# A nanobody against an anti-sigma factor antagonist

The starting design was a 116-residue nanobody (VHH), modelled against a largely helical surface of an anti-sigma factor antagonist from unclassified Candidatus Omnitrophota. Every structure and change in binding described here was computed, not measured.

Target sequence: MKIQMTNQGDVSVVELEGELDFHSSPELRSRLGELASKQAPKILIDLKKVGYMDSSGIATFVEAFQKTKRYHGRLILADLTPAVRGIFEIAKLESIFEIATDQDEAMNRFAGKN

Starting nanobody: QVQLVESGGGLVQPRGSLRLSCAASGFTDIILLMSWYRQAPGKEREMVSTILIIIGEPNYSDSVKGRFTISRDNAKNTVYLHMNSLKPEDTAVYYCNAFGRRPLPWGQGTQVTVSS

Co-folded model of the target and the binder:
């Protein structure tokens, strides 16, 4: 699991690559926790290179989402692969998370364009 | 509002068993994800088991896989953690976390102590 973190303006961009499971989730949880502790106003998580995710990965995003909502920050998931999108649809997780098709759409939403 | 109440902890001998319960009390939305975490003194809270409610497939950390089983009772809006073959390393406060369309606060946890 690779985690690449950058900033584009006031947006914290988190790019993930590999499999998100119980082995890889602790590092991601720590990284997202640090962003939330600093009250990052806008968090973009790019899932373009994530081919597998289990419920531990989803729980990690849930925790980050809950923390972000407490300080009125915004967290957007982008670029879900077909495998990950399938899990989200069956589990009805799209009713919880804000999901964008790609980073450009996410950036537009952060800029107040929807 | 919705509260999560953990129960079922206690003092148990090694290789013993316990069943923890996590109940959502009060008015609730549909819960989509439930997780069990634990926190030993001086350590960070760690995830031990999760279940996507609609799918019904659980996942476990390597430290508990084969020994712990998560299950649910939809009629009672309750999730259980069945803990078998307990070890002193399992000593911790156990918390559940639940997530529906609205955030749910953490409960107070339930203490599990496995004597050495």
């Amino acid at each position: 699991m690779k985690i690449q973190m950058t900033n584009q303006g006031d947006v914290s961009v988190v790019e993930l690559e590999g499999e998100l499971d119980f082995h890889s989730s602790p590092e991601l949880r720590s990284r997202l926790g640090e962003l939330a502790s600093k009250q990052a106003p806008k968090i973009l998580i790019d899932l373009k290179k994530v081919g597998y995710m289990d419920s531990s990965g989803i729980a990690t995003f849930v925790e980050a989402f809950q923390k972000t909502k407490r300080y009125h920050g915004r967290l957007i998931l982008a670029d879900l692969t077909p495998a990950v999108r399938g899990i989200f649809e069956i589990a009805k997780l799209e009713s919880i998370f804000e999901i964008a098709t790609d980073q450009d759409e996410a950036m537009n939403r952060f800029a107040g364009k929807n | 509002q919705v509260q999560l109440v953990e129960s079922g902890g206690g003092l148990v001998q090694p290789r013993g068993s316990l069943r923890l319960s996590c109940a959502a009390s009060g008015f609730t939305d549909i819960i989509l994800l439930m997780s069990w975490y634990r926190q030993a003194p001086g350590k960070e809270r760690e995830m031990v088991s999760t279940i996507l409610i609609i799918i019904g497939e659980p996942n476990y950390s390597d430290s508990v896989k084969g020994r712990f089983t998560i299950s649910r009772d939809n009629a009672k809006n309750t999730v259980y953690l069945h803990m078998n073959s307990l070890k002193p390393e399992d000593t911790a406060v156990y918390y559940c976390n639940a997530f529906g369309r609205r955030p749910l606060p953490w409960g107070q946890g339930t203490q599990v102590t496995v004597s050495s």

Numbering is sequential along each chain, with no antibody scheme. In CDR1, L32 lay against target K92 and I96, and L33 against I58, A59 and V62. In CDR2, T50 and N59 hydrogen-bonded to target S55, while L52, I54 and I55 gathered around A91. CDR3 placed F99 among target V62, F65, Q66 and I96, and framework M47 met F22, S56 and A59.

Each round altered the parent, meaning the best design up to that point. All replacements were in the nanobody.

## The helix around target I58 and V62

Engineered into the parent, L33I was predicted to loosen binding. The isoleucine kept target I58 and A59 but lost V62, and binder T50 lost its hydrogen bond to S55. Branching closer to the backbone may have fitted this spot less well.

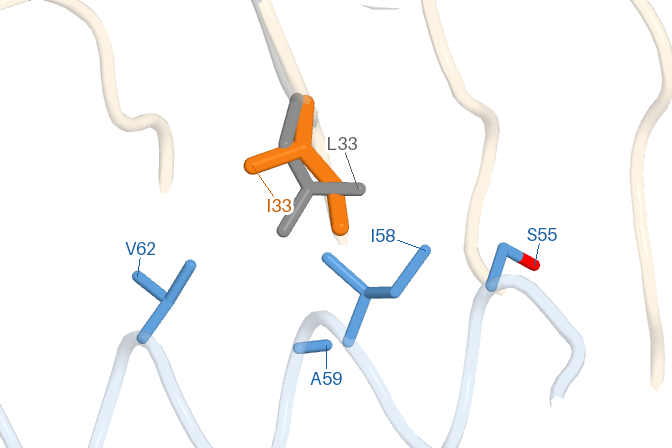
L33I beside target S55, I58, A59 and V62, with the old side chain gray, the new one orange and target residues blue. Each close-up shows one of several predicted models, with close polar atoms joined by dashes; the text goes by what most predictions agree on, which may be fewer bonds.

Where L52W/P103T was made, predicted affinity fell sharply. L52 had nestled against target S55, I58 and A91, whereas P103 only grazed Q66. The variant could not be placed reliably. Crowding by tryptophan was a plausible cause, though the two replacements were not separated.

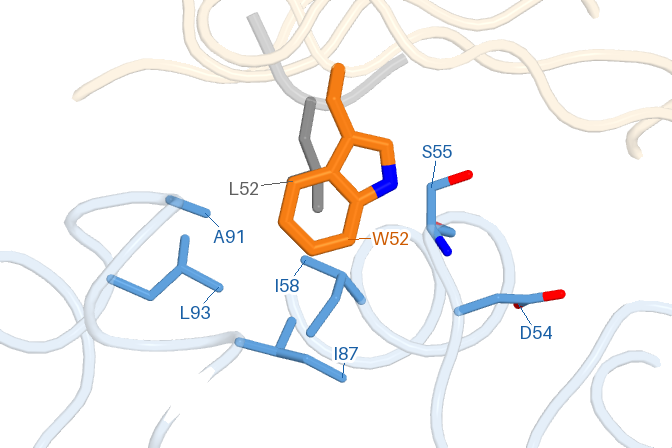
L52W with target S55, I58, I87, A91 and L93.

The L33F variant was computed to be severely detrimental. No dependable complex emerged, suggesting that a rigid ring could not fit where leucine had met target I58, A59 and V62.

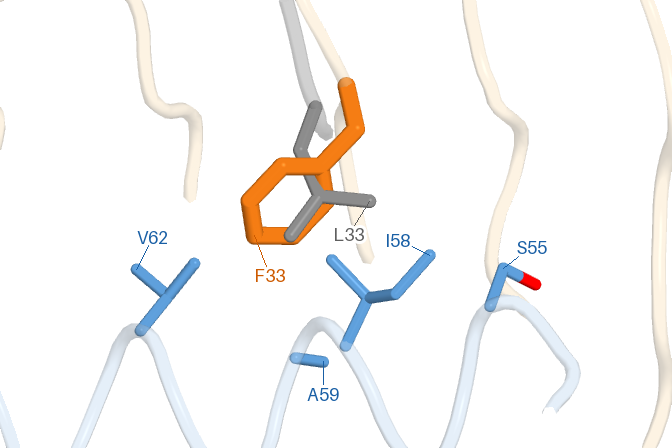
L33F with target S55, I58, A59 and V62.

Introduced alone, L52Y greatly weakened predicted binding. The model found no convincing placement, so leucine's site by target I58 and A91 probably had little room for a large ring with a hydroxyl.

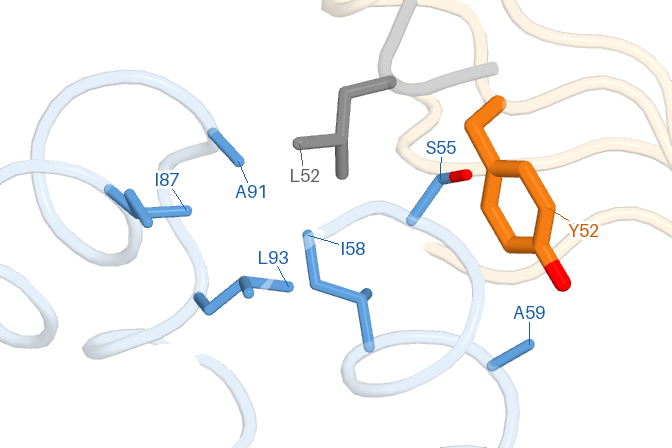
L52Y with target S55, I58, A59, A91 and L93.

## CDR3 and its CDR2 neighbours

With N97D/G100F, modelled affinity slipped. Binder N97 had brushed target V62 and Q66, and aspartate brushed only Q66. Phenylalanine at 100 remained as marginal to target I96 as glycine had been. These faint contacts did little to explain the loss.

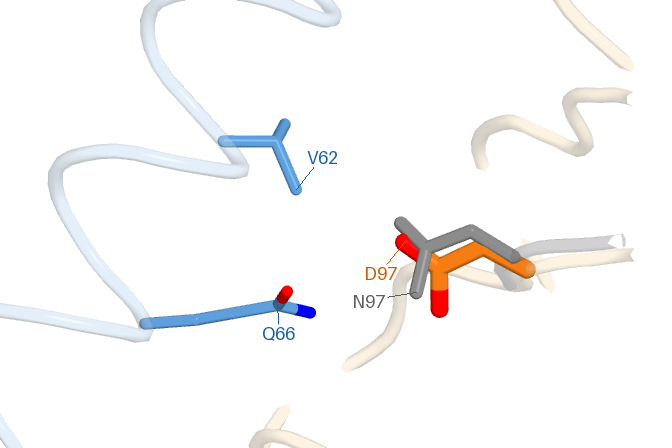
N97D with target V62 and Q66.

The computed verdict on N59Q/F99Y/G100W was strongly unfavorable. Binder N59 had bonded to target S55 and touched F22 and D54, F99 had covered the patch around F65, and G100 had hardly reached I96. All three side chains grew, and without a reliable complex none could be singled out.

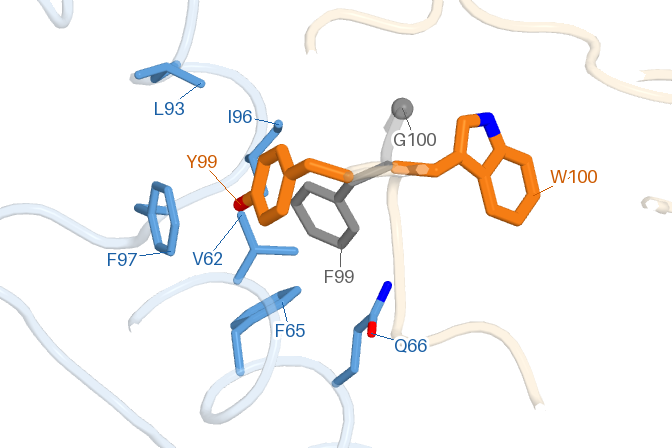
F99Y and G100W, with the variant laid onto the parent's pose, near target V62, F65, Q66 and I96.

Built into the parent, L52G/F99A was predicted to loosen binding drastically, and the variant's position became uncertain. The pair stripped away side chains that had covered target I58, A91, V62 and F65, presumably leaving too little nonpolar contact.

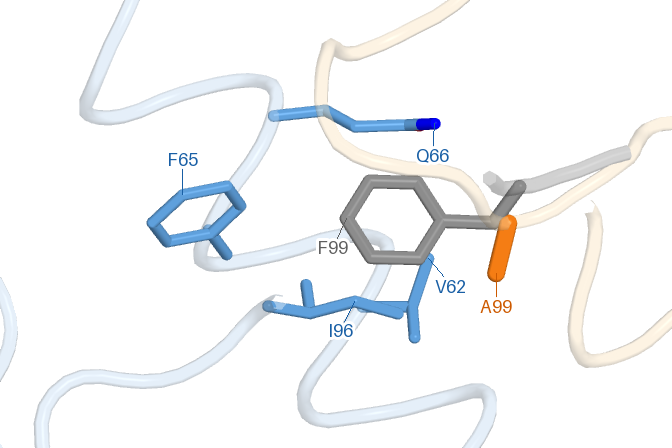
F99A, with the variant laid onto the parent's pose, near target V62, F65, Q66 and I96.

Where L52H/R101E was made, expected affinity dropped steeply. Again no trustworthy complex formed. R101 had only skimmed target S95, so a polar ring in leucine's place beside I58 was the likelier culprit, although the charge reversal could have contributed.

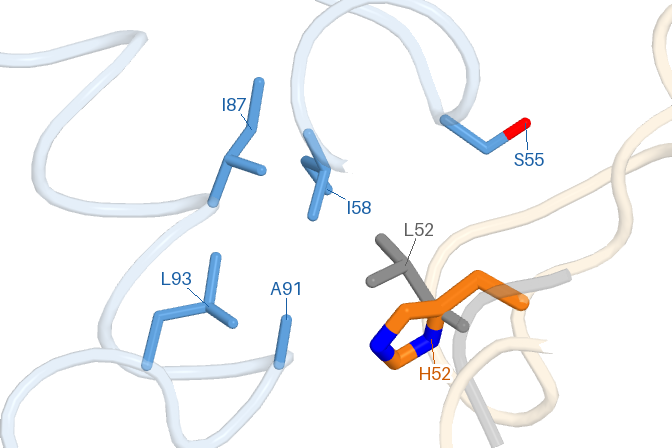
L52H with target S55, I58, A91 and L93.

## CDR2 and the rim of the site

The P58K variant was scored as beneficial to predicted binding and became the parent. Proline had made no steady contact, and lysine only brushed target S55, but neighbouring binder E57 gained a hydrogen bond to the S55 backbone. Removing proline's constraint may have let the loop settle.

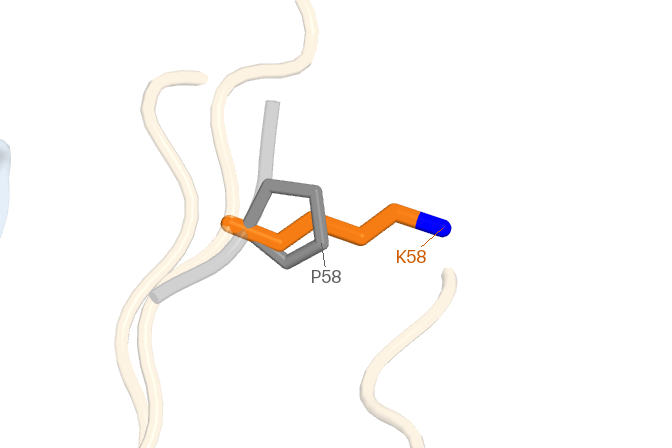
P58K, with no target residue close enough to be drawn.

Added to this parent, N59H/F99L loosened modelled binding considerably. Histidine retained asparagine's contacts, including the bond to target S55. Leucine, however, held only V62, where F99 had also reached target F65, L93, I96 and F97, and binder E57 lost its new bond. The shrunken nonpolar contact seemed the likelier cost in this setting.

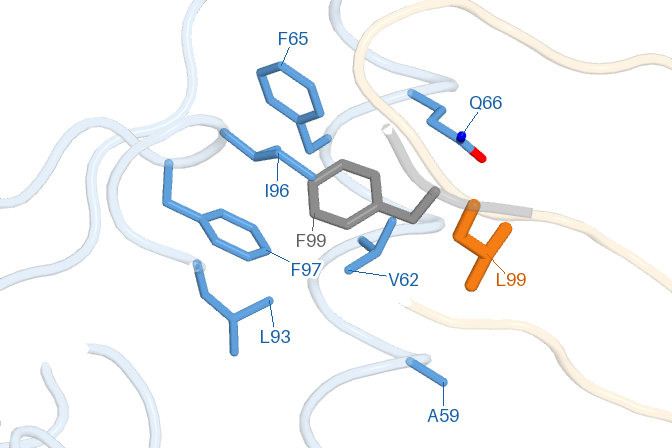
F99L with target V62, F65, L93, I96 and F97.

With L32Y, predicted affinity was essentially preserved, and the parent stayed. Tyrosine kept target I96 and exchanged L93 for K92. Binder L52 gained contact with A91 while P103 lost Q66, changes that apparently balanced.

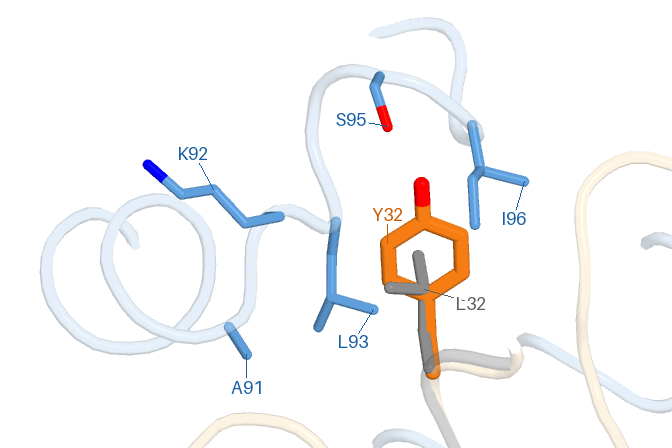
L32Y with target K92, L93, S95 and I96.

For E57N/A98T/P103S, the computed verdict was a heavy loss. In the parent, E57 had bonded to the backbone of target S55, the A98 backbone had bonded to Q66, and P103 had rested against Q66. The variant gave no credible pose, leaving it unclear which disturbance mattered.

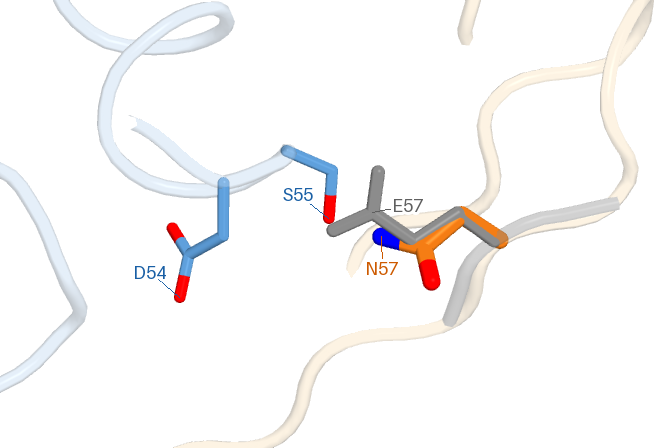
E57N, with the variant laid onto the parent's pose, near target D54 and S55.

Placed in the parent, I55W/G100L was predicted to weaken binding greatly. Tryptophan added target I87 to the existing I90 contact, and leucine grazed Q66 where glycine had grazed I96. Binder E57 lost its bond to target S55, hinting that the extra bulk disturbed CDR2.

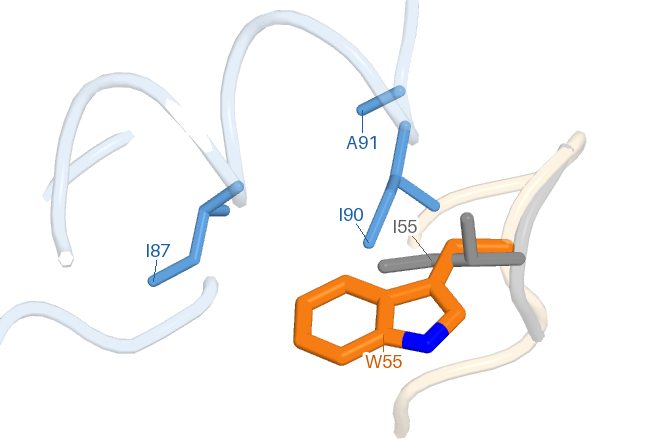
I55W with target I87, I90 and A91.

## The central contacts, from target S55 to I96

Where T50M/N59H was made, predicted affinity climbed, and this variant became the parent. The pose shifted. Methionine gave up threonine's bond to target S55 and reached A59 and V62, nonpolar partners suited to its long, flexible chain. Histidine left F22 and D54 to lie along S55, S56 and A59, now bonding to S56.

Binder M47 gained target V62 and a backbone hydrogen bond to E63, and L33 traded A59 for I96. L32 lost L93, and R45 lost its backbone bond to R29. Histidine had not moved this way when paired with F99L, so methionine may have encouraged the shift, but neither replacement was tested alone.

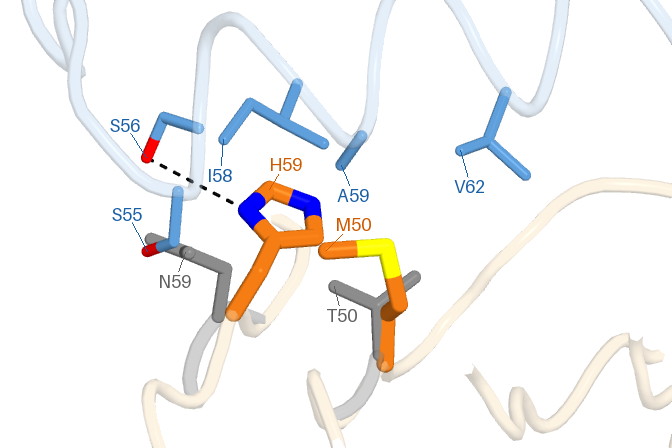
N59H and T50M, with the old binder laid onto the new pose, near target S55, S56, A59 and V62.

The L52V variant was computed to be highly detrimental. Valine still touched target I58, while binder L33 lost V62, a small change for so large an effect. Together with the earlier variants, this suggested that position 52 depended on leucine's particular length and shape.

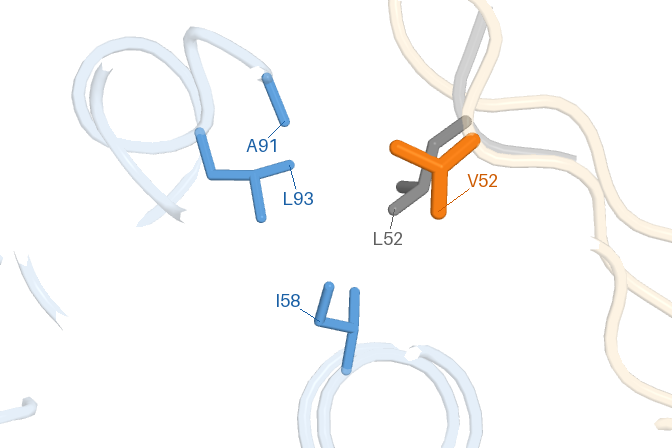
L52V with target I58, A91 and L93.

Engineered into the parent, L32Y/L33I/F99L was predicted to tighten binding and was kept. Y32 retained target K92 and moved from I96 to S95, a polar edge suited to tyrosine. I33 retained I96 and exchanged V62 for L93. L99 held F65 and I96 but released V62 and Q66. Binder M50 gained target S55, and I55 lost A91.

Earlier, L32Y had been neutral, L33I unfavorable and F99L part of a poor pair. The shifted pose, with M47 and M50 covering target V62, may have made room for a different arrangement, though no single replacement could be credited.

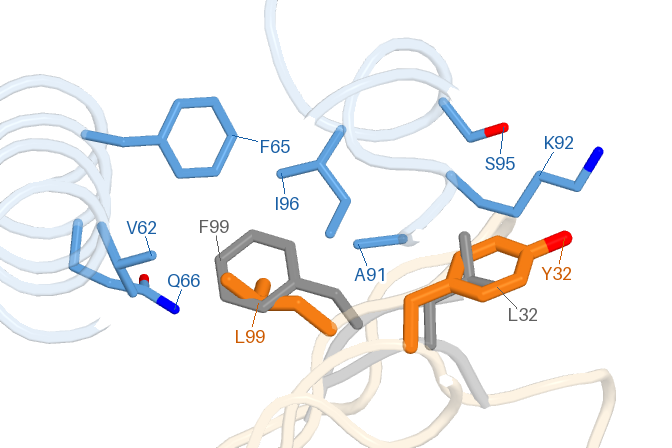
F99L and L32Y with target V62, F65, K92, S95 and I96.

## The interface as a whole

The best design came from that round and carried L32Y/L33I/T50M/P58K/N59H/F99L. It had a confidently modelled interface and was predicted to bind far better than the start.

Final nanobody: QVQLVESGGGLVQPRGSLRLSCAASGFTDIIYIMSWYRQAPGKEREMVSMILIIIGEKHYSDSVKGRFTISRDNAKNTVYLHMNSLKPEDTAVYYCNALGRRPLPWGQGTQVTVSS

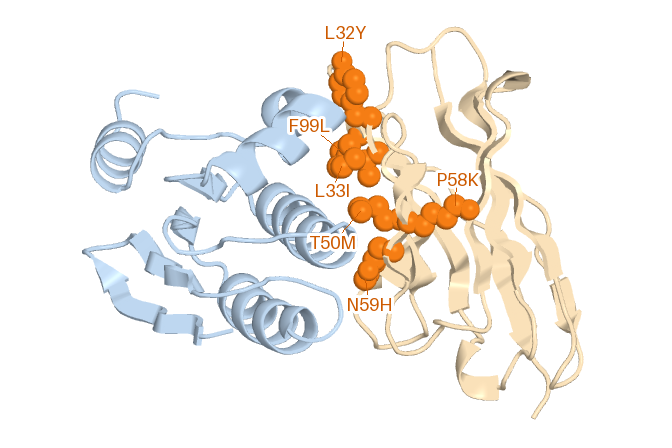
The final complex, with the target pale blue, the nanobody pale orange and side chains differing from the start shown as orange spheres.

The predictions favored a mostly aliphatic core on the binder: leucine at 52 against target I58, methionines at 47 and 50 over A59 and V62, and isoleucines at 54 and 55 along I90 to K92. In the shifted pose, I33 and L99 shared target I96, with Y32 at the edge. Before that shift, leucine at 33 and phenylalanine at 99 fared better.

Polar contacts surrounded this core. Binder H59 bonded to target S56, the K58 backbone to S55, and N97 to Q66. Framework E44 and E46 formed salt bridges with target K67 and R29, although their contribution was untested.

The predictions argued against replacing binder L52, placing phenylalanine at 33 or keeping proline at 58. Bulky residues at 55 or 100 also fared badly, though only in combinations. Above all, they favored side chains matched to the pose, since a replacement that hurt in one arrangement could belong to an improvement in another.